# Antibody Fv variants against a Clostridium copper-binding protein

The target is a four-helix bundle copper-binding protein from Clostridium.

Target sequence: MRVATMTTNNYQRCIDECNRCAKVCYECFEACVNEPDLNTKGNLVKTLMECAKMCEMLAELMSINDQFAKEHCRFCASICDKCAQECGIFKDDHYQKCAQECSACAKECRKISDM

Starting Fv, numbered sequentially along each chain: VH: EVQLVESGGGLIQPGGSLRLSCVVSGFTISNAEISWIRQAPGKGLEWVSVIRLMDIKFYADSVKGRFTISRDSSQNTLYLQMNSLRAEDTAVYYCAREGVDNGAWGQGTLVTVSS VL: DIQMTQSPSPLSASVGDRVTITCQASQDIRGNLNWYQQKPGKAPKLLIHDADDLQAGVPSRFSGSGSGTDFTFTISSLQPEDIATYYCQQDRSTPETFGGGTKVEIK

Predicted starting complex, target first:
Amino acid sequence: MRVATMTTNNYQRCIDECNRCAKVCYECFEACVNEPDLNTKGNLVKTLMECAKMCEMLAELMSINDQFAKEHCRFCASICDKCAQECGIFKDDHYQKCAQECSACAKECRKISDM
Amino acid sequence: EVQLVESGGGLIQPGGSLRLSCVVSGFTISNAEISWIRQAPGKGLEWVSVIRLMDIKFYADSVKGRFTISRDSSQNTLYLQMNSLRAEDTAVYYCAREGVDNGAWGQGTLVTVSS
Amino acid sequence: DIQMTQSPSPLSASVGDRVTITCQASQDIRGNLNWYQQKPGKAPKLLIHDADDLQAGVPSRFSGSGSGTDFTFTISSLQPEDIATYYCQQDRSTPETFGGGTKVEIK
Repeated sequence: MRVATMTTNNYQRCIDECNRCAKVCYECFEACVNEPDLNTKGNLVKTLMECAKMCEMLAELMSINDQFAKEHCRFCASICDKCAQECGIFKDDHYQKCAQECSACAKECRKISDM
Repeated sequence: EVQLVESGGGLIQPGGSLRLSCVVSGFTISNAEISWIRQAPGKGLEWVSVIRLMDIKFYADSVKGRFTISRDSSQNTLYLQMNSLRAEDTAVYYCAREGVDNGAWGQGTLVTVSS
Repeated sequence: DIQMTQSPSPLSASVGDRVTITCQASQDIRGNLNWYQQKPGKAPKLLIHDADDLQAGVPSRFSGSGSGTDFTFTISSLQPEDIATYYCQQDRSTPETFGGGTKVEIK
């Protein structure tokens, strides 16, 4: 069996943050939909799903060195900041964790889009 | 060349209001994320607020509800509206560009809140 | 909020000395840490971003290391122009909190 040579992806830090952010957004979504005050959090639920899906797509695009990855990073950063803002309103641990992960992901995405 | 110039500081009584300005050049304010950071006389740096893309805003708990960050893209200017000022708001206020673009800072403007 | 604890403060050293400043975060911030230099009467200047990435134009005697919660800033050979207060800052999440600062003096 031939040993495969791994190439370093220039986006690897952003890919890792996007995957972490997506996971946390899905976990936060699951917690949110099981809460008794769900009907007051409709916008947050939509934002969590949008953020999770955007982060997953961006990680895939960066993994294949897609020519449009940088443009997607700018939009993804804004969605992640919005998610961080909306989650940050709530004191529960899962919302606070989600806010922190989204903020970190947005920062990594902005670094790529500014290149 | 990137420059940020703060203005609008001065002496104000507790409970008063003041609006700080940060005029930027060398970049377009709508494409940048800019923070306000303050430093009380003889003390360390304290993060105050940031405005992100799409005007998503974050505030330190110490100023939340009293301070409002905003920008005017046509004048390439960032603002900090400070209401209900307290003695502990006395500080030099800096605006600073966020991100990998060298993190440029202005020279600061002094706000003194005293009877 | 993430608290940043910085030590020592203050610090006195001679020209040519190796100076080490530490910064500890109250929770994991991975590599999202910046180091600033502030000279008396001036605005802070970013020296290092992402824990160990030197800003362009910053002398190579400055370096940073660390990840997670424990970070170190080093001046390999202190120069007279390095008299300043040094701050760490986490930028993983808002509020993007600063350490208390370390005033470096020449004795």

All structures and binding effects here are computed rather than measured, and may be mistaken.

## Round 1: heavy-chain G99R

Versus the starting design, the heavy-chain G99R variant is probably the stronger binder. The glycine, in CDR-H3, makes no lasting contact, whereas arginine reaches the backbone of target D114 and forms a hydrogen bond. Its length appears to extend the interface. This variant becomes the incumbent, the best design so far.

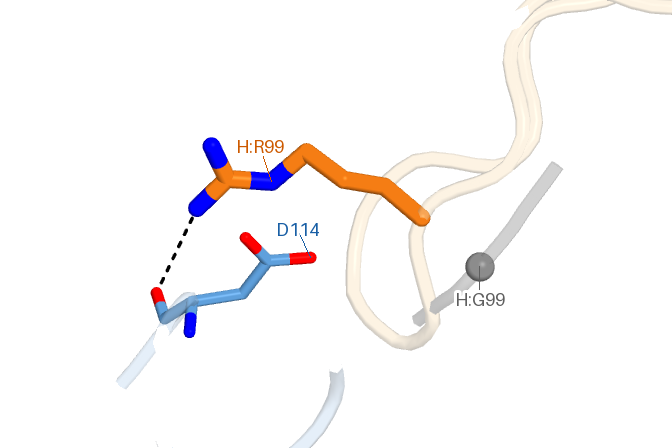
Heavy-chain G99R near target D114, with the old side chain gray, the new one orange and the target blue. These views use one predicted model apiece and draw its polar contacts as dashes; some don't hold up in repeat predictions, and the text doesn't count them.

## Round 2: light-chain G31Y

Light-chain G31Y produces tighter predicted binding than the incumbent. In CDR-L1, a glycine with no steady partner gives way to a tyrosine that lies against target R13 and E108 and hydrogen-bonds to the latter. Filling this space seems to outweigh the loss of salt bridges from heavy-chain E33 and E98 to target R110 and K107. The mutation is kept.

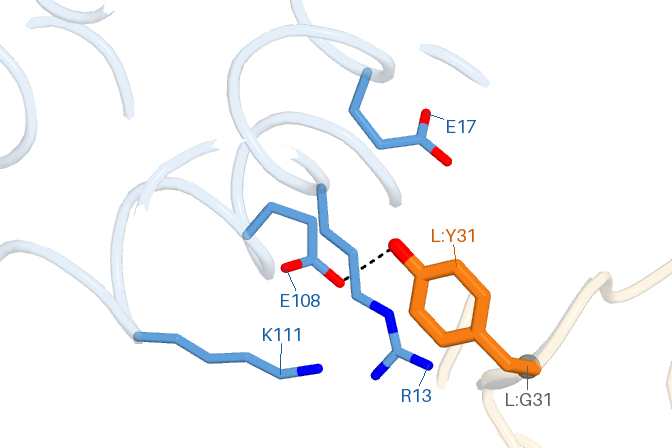
Light-chain G31Y with target R13, E17, E108 and K111.

## Round 3: light-chain R30F

Once light-chain R30F is made, the binder is expected to grip more loosely than the incumbent. This CDR-L1 arginine forms salt bridges with target D16 and E17 while resting against the like-charged R20. Phenylalanine keeps only the R20 contact, and heavy-chain R99 loses its hydrogen bond. Although the heavy-chain E33 and E98 bridges return, pairing with the acidic patch seems worth more. The arginine stays.

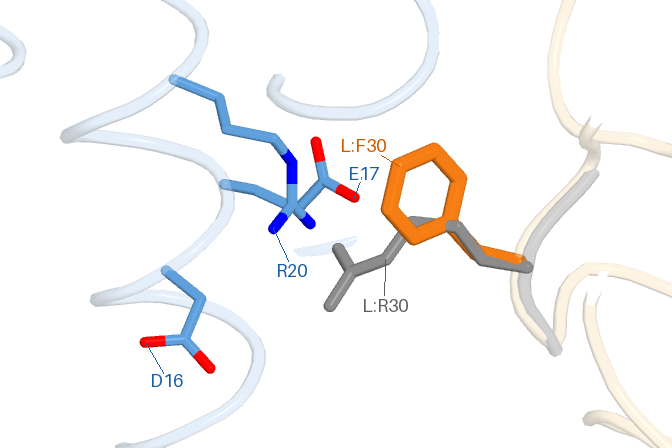
Light-chain R30F with target D16, E17 and R20.

## Round 4: heavy-chain E33D/light-chain T94P

Under heavy-chain E33D/light-chain T94P, the modelled interface becomes stronger. In CDR-H1, the glutamate merely leans on target R110, while the shorter aspartate forms a salt bridge with it. Heavy-chain N31 and L53 also engage R110, and heavy-chain R52 leaves it and bridges to target D81. In CDR-L3, proline only grazes target S103, as threonine does. Better charge pairing is a plausible cause, but the mutations cannot be credited separately. Both are carried forward.

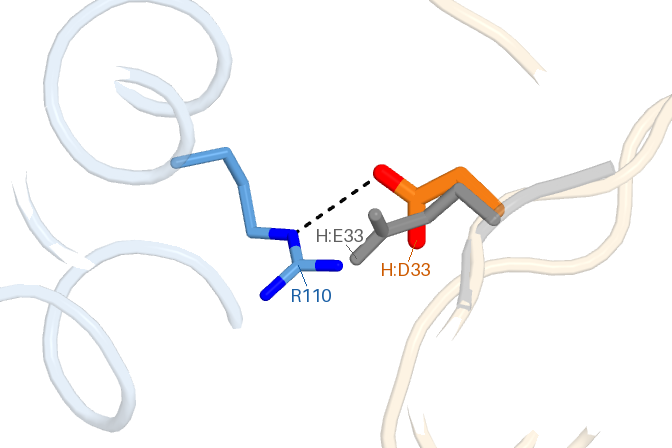
Heavy-chain E33D with target R110.

## Round 5: heavy-chain D33Y/F58L

Heavy-chain D33Y/F58L sends predicted binding far below the incumbent's. Tyrosine trades the salt bridge to target R110 for simple contact and a hydrogen bond to target D81. In CDR-H2, phenylalanine covers target D81, A84 and Q85, but leucine finds no stable partner. Backbone hydrogen bonds from heavy-chain K57 and light-chain R92 also vanish. Either the lost charge or the lost ring could be responsible, and neither mutation is kept.

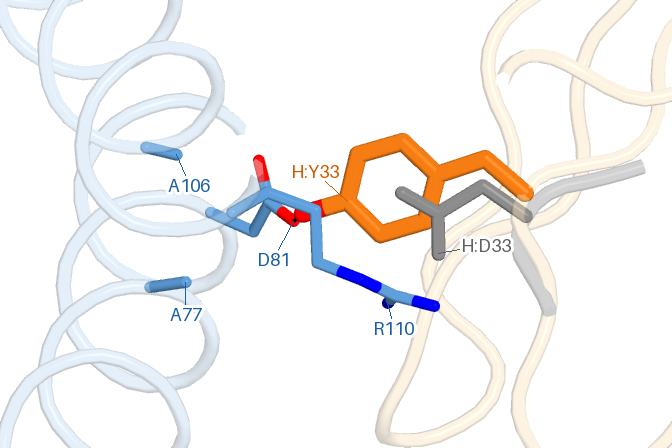
Heavy-chain D33Y with target A77, D81, A106 and R110.

## Round 6: light-chain S93I

With light-chain S93I, predicted affinity falls steeply. Both serine and isoleucine touch target Q100 from CDR-L3, but the neighboring light-chain R92 loses its backbone-to-backbone hydrogen bond with target A104. The bulkier side chain may prevent the loop from sitting close to the helix. The serine is retained.

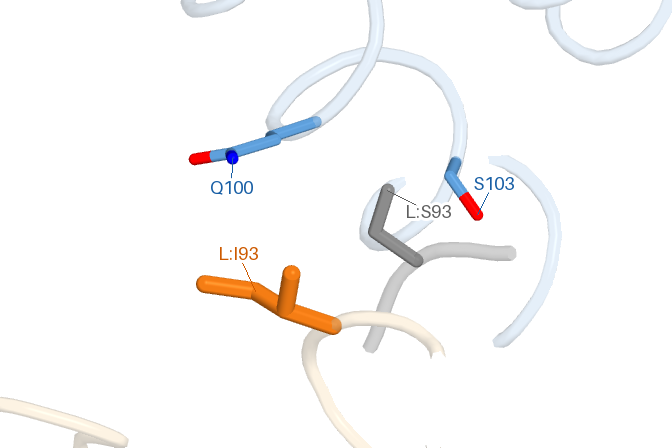
Light-chain S93I with target Q100 and S103.

## Round 7: light-chain D50Y

The light-chain D50Y variant is probably a weaker binder than the incumbent. The CDR-L2 aspartate bridges to target R13 and K111, despite the nearby acid of target E108. Tyrosine only rests against R13, and light-chain Y31 loses its hold on R13 and E108. A new bridge from light-chain D53 to R13 apparently cannot compensate, and the mutation is dropped.

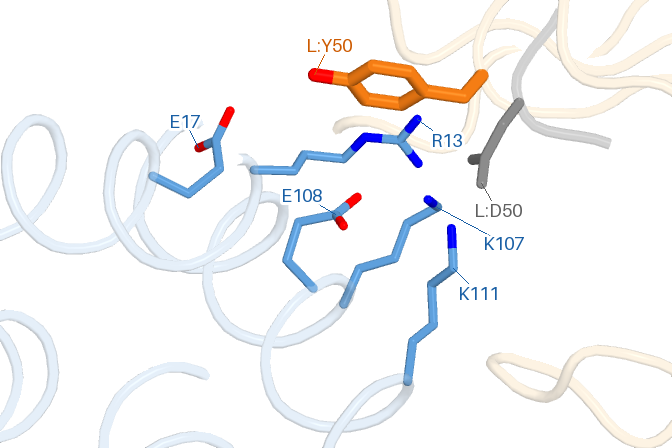
Light-chain D50Y with target R13, E17, K107, E108 and K111.

## Round 8: light-chain Y31R

Light-chain Y31R produces roughly equivalent predicted binding. The tyrosine's contacts with target R13 and E108 disappear, leaving arginine near the like charge of R13. Light-chain D53 gains a salt bridge to R13, while light-chain R30 loses its bridge to target E17. The contacts do not readily explain the tie, which suggests that the tyrosine's particular interactions are replaceable. The incumbent stands.

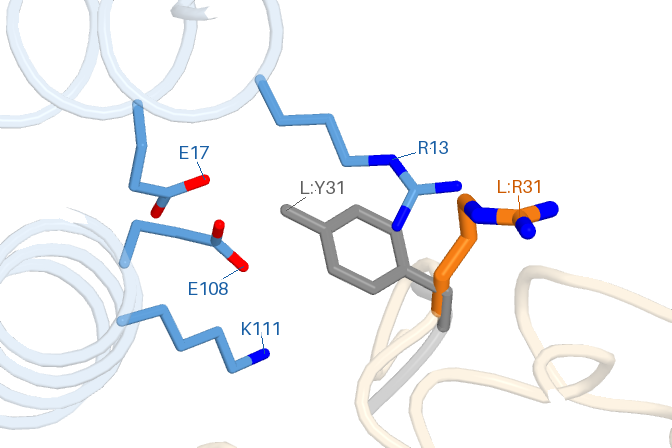
Light-chain Y31R with target R13, E17, E108 and K111.

## Round 9: heavy-chain F58Y

Once heavy-chain F58Y is made, the modelled grip loosens. Tyrosine still meets target D81 and Q85 and adds a hydrogen bond to D81, but it gives up phenylalanine's contact with target A84. Since leucine also misses A84, the site may prefer a plain aromatic ring lying over that small nonpolar residue. Phenylalanine remains.

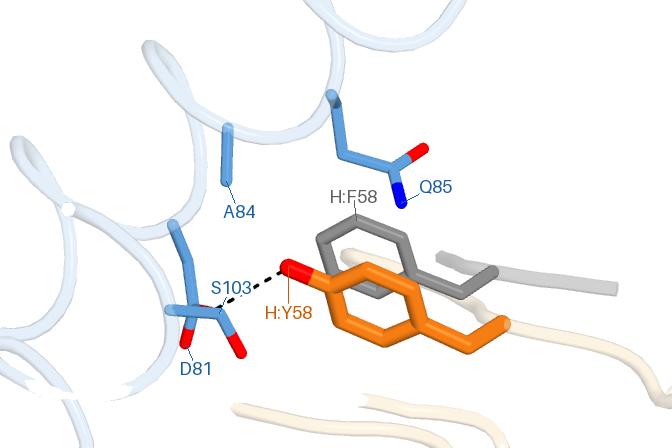
Heavy-chain F58Y with target D81, A84, Q85 and S103.

## Round 10: light-chain D50E/R92I

Under light-chain D50E/R92I, the interface is predicted to weaken. Glutamate preserves the aspartate's bridges to target R13 and K111. In CDR-L3, isoleucine keeps the arginine's contact and backbone bond with target A104, but loses its bridges to target E17 and E101 and its hydrogen bond with target S103.

Light-chain R30 picks up E101, and light-chain N32 engages target K107 as heavy-chain E98 and light-chain E96 let go of it. The missing arginine is the likelier cause, though it is not tested alone. The pair is discarded.

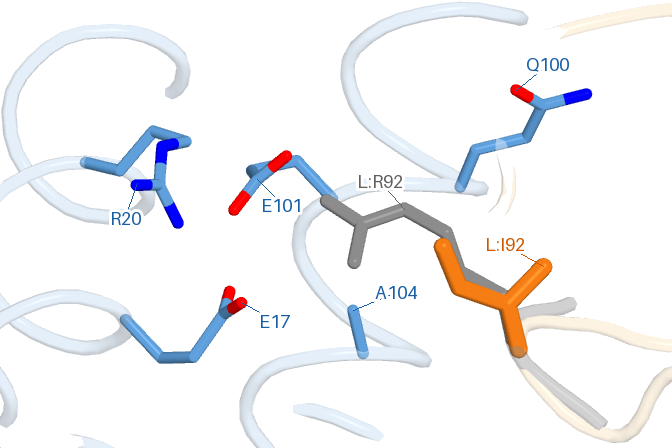
Light-chain R92I with target E17, R20, Q100, E101 and A104.

## Round 11: heavy-chain L53I

Heavy-chain L53I puts predicted binding below the incumbent's. The CDR-H2 leucine touches both target R74 and R110, while isoleucine reaches only R110. Heavy-chain N31 also loses its backbone bond to R110, and heavy-chain I56 parts from target S78. The isomers are similarly hydrophobic, so shape probably makes the difference. Leucine stays.

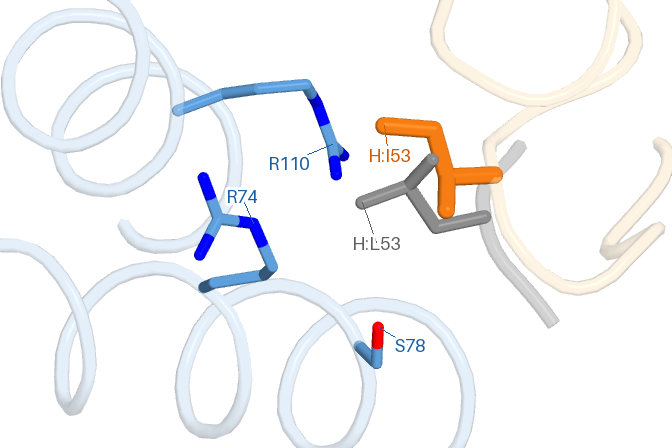
Heavy-chain L53I with target R74, S78 and R110.

## Round 12: heavy-chain R52E

With heavy-chain R52E, predicted affinity drops sharply. This CDR-H2 arginine bridges to target D81 while tolerating nearby target K107. Glutamate gains bridges to target K107 and R110 but presses a negative charge against D81. Heavy-chain N31, I56 and F58 lose their contacts with target R110, S78 and A84, respectively. Repulsion and the disturbed surroundings seem to outweigh the new ion pairs, and the mutation is rejected.

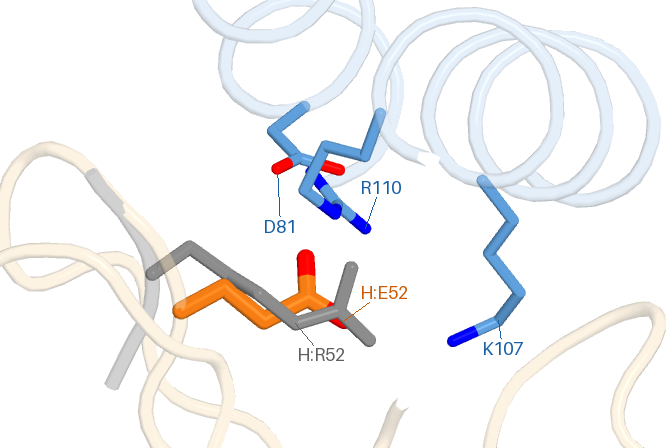
Heavy-chain R52E with target D81, K107 and R110.

## Round 13: light-chain S93T/E96A

The light-chain S93T/E96A variant probably binds about as well as the incumbent. Threonine touches target Q100 as serine does, and the adjacent backbone bond survives. Alanine removes the CDR-L3 glutamate's bridge to target K107, which may be dispensable because heavy-chain E98 also serves that lysine. The mutations could instead be offsetting each other. Neither is adopted.

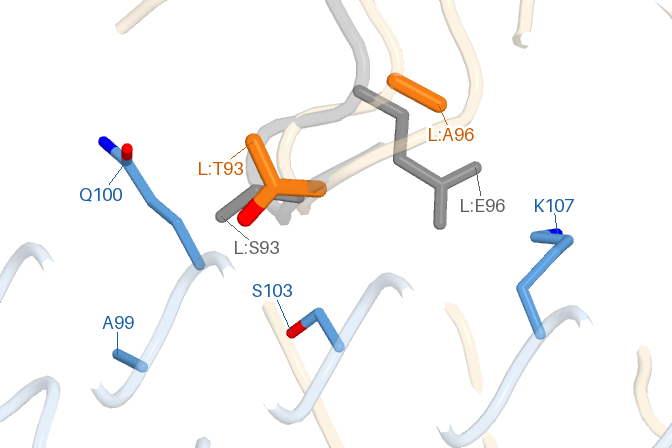
Light-chain S93T/E96A with target A99, Q100, S103 and K107.

## Round 14: heavy-chain I56L

Heavy-chain I56L produces looser predicted binding. The CDR-H2 isoleucine spreads across target S78, D81, K82 and Q85, along one helix face, whereas leucine retains only D81 and K82. Branching near the backbone seems to suit this surface better, and isoleucine is retained.

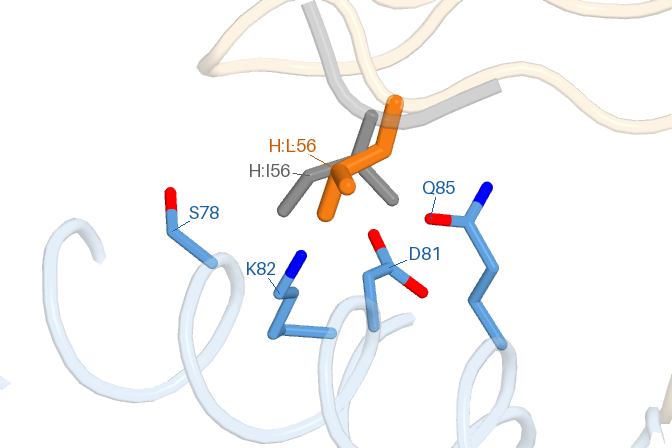
Heavy-chain I56L with target S78, D81, K82 and Q85.

## Round 15: heavy-chain L53M/light-chain S93K

Once heavy-chain L53M/light-chain S93K is made, the binder is expected to grip far more loosely. Methionine keeps target R74 but loses R110, as does heavy-chain N31. Lysine still touches target Q100 and adds a hydrogen bond to target Q96, yet the backbone bond between light-chain R92 and target A104 breaks. These losses echo heavy-chain L53I and light-chain S93I, so both mutations may contribute. The incumbent is unchanged.

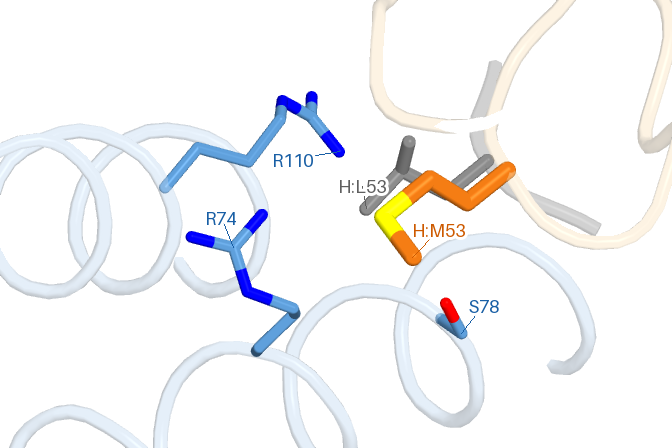
Heavy-chain L53M with target R74, S78 and R110.

## Round 16: heavy-chain K57L

Under heavy-chain K57L, the modelled interface is neither stronger nor weaker. This CDR-H2 residue hydrogen-bonds to target Q85 through its backbone, which leucine supplies as well as lysine. The side chain appears to matter little, and the mutation is not taken up.

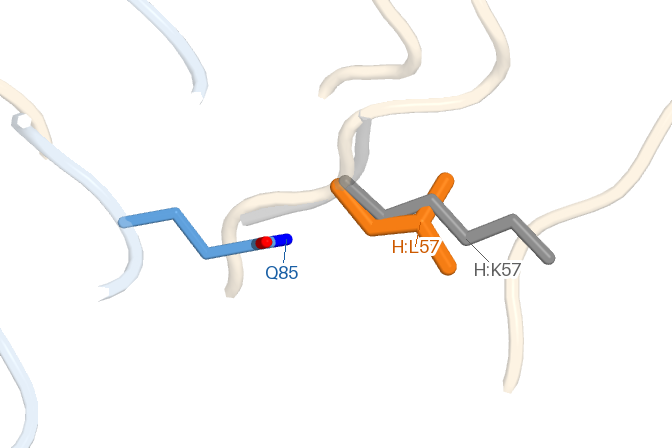
Heavy-chain K57L with target Q85.

## Round 17: light-chain D50M

Light-chain D50M leaves predicted binding far below the incumbent's. Methionine lies against target R13 but cannot replace the aspartate's bridges to R13 and K111. Together with D50Y, this suggests that the position needs a negative charge, although the contacts do not show why methionine costs so much. The aspartate stays.

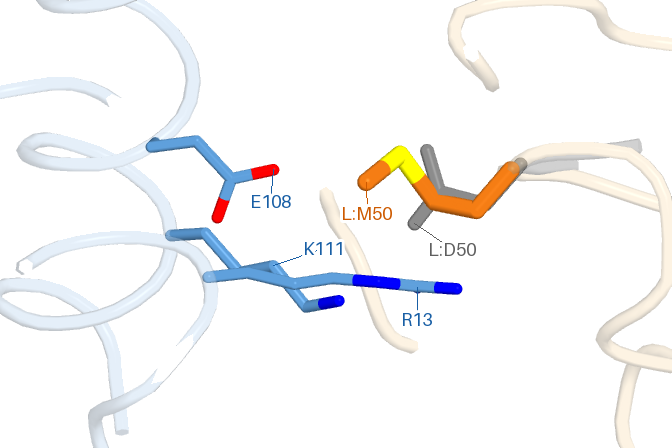
Light-chain D50M with target R13, E108 and K111.

## The resulting design

The best design is the incumbent from round 4, carrying heavy-chain E33D/G99R and light-chain G31Y/T94P. It is predicted to bind far better than the start, with a confidently modelled interface. In this complex, heavy-chain R99 lies against target K111 and forms a salt bridge with D114.

Final sequence: VH: EVQLVESGGGLIQPGGSLRLSCVVSGFTISNADISWIRQAPGKGLEWVSVIRLMDIKFYADSVKGRFTISRDSSQNTLYLQMNSLRAEDTAVYYCARERVDNGAWGQGTLVTVSS VL: DIQMTQSPSPLSASVGDRVTITCQASQDIRYNLNWYQQKPGKAPKLLIHDADDLQAGVPSRFSGSGSGTDFTFTISSLQPEDIATYYCQQDRSPPETFGGGTKVEIK

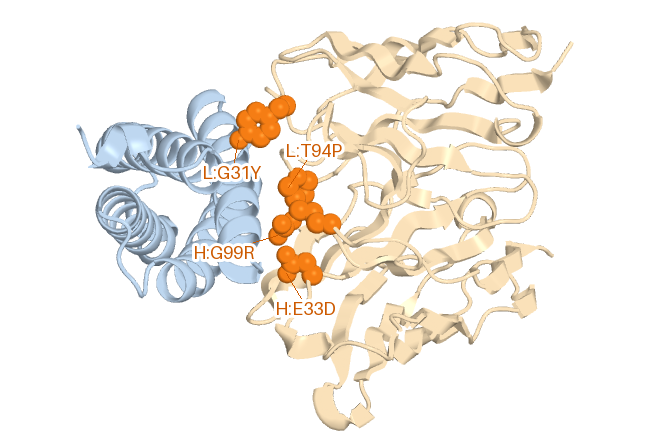
The whole final complex, with the target pale blue, the binder pale orange and side chains that differ from the start as orange spheres.

## What this target wants from a binder

The predictions favor charges matched to the target's mixed helical surface. Acids suit light-chain 50, facing target R13 and K111, and apparently heavy-chain 33, facing target R110. Arginines suit heavy-chain 52 at target D81, heavy-chain 99 at target D114 and light-chain 30 at target E17, and probably light-chain 92 at target E17 and E101. Light-chain 31 does better with a large side chain, tyrosine or arginine, than with glycine.

In CDR-H2, the predictions favor exact hydrophobic shapes: heavy-chain L53 against target R74 and R110, I56 along target S78 to Q85, and F58 over target A84. Light-chain 93 appears to need a small residue, serine or perhaps threonine, that preserves the neighboring backbone bond to target A104. Heavy-chain 57, and possibly light-chain 96, allow more freedom.

The changes to avoid are removing the charge at light-chain 30 or 50, reversing it at heavy-chain 52, adding bulk at light-chain 93, and swapping the fitted CDR-H2 hydrophobes even for close relatives. A new hydrogen bond or salt bridge does not ensure a predicted gain when it displaces contacts already in place.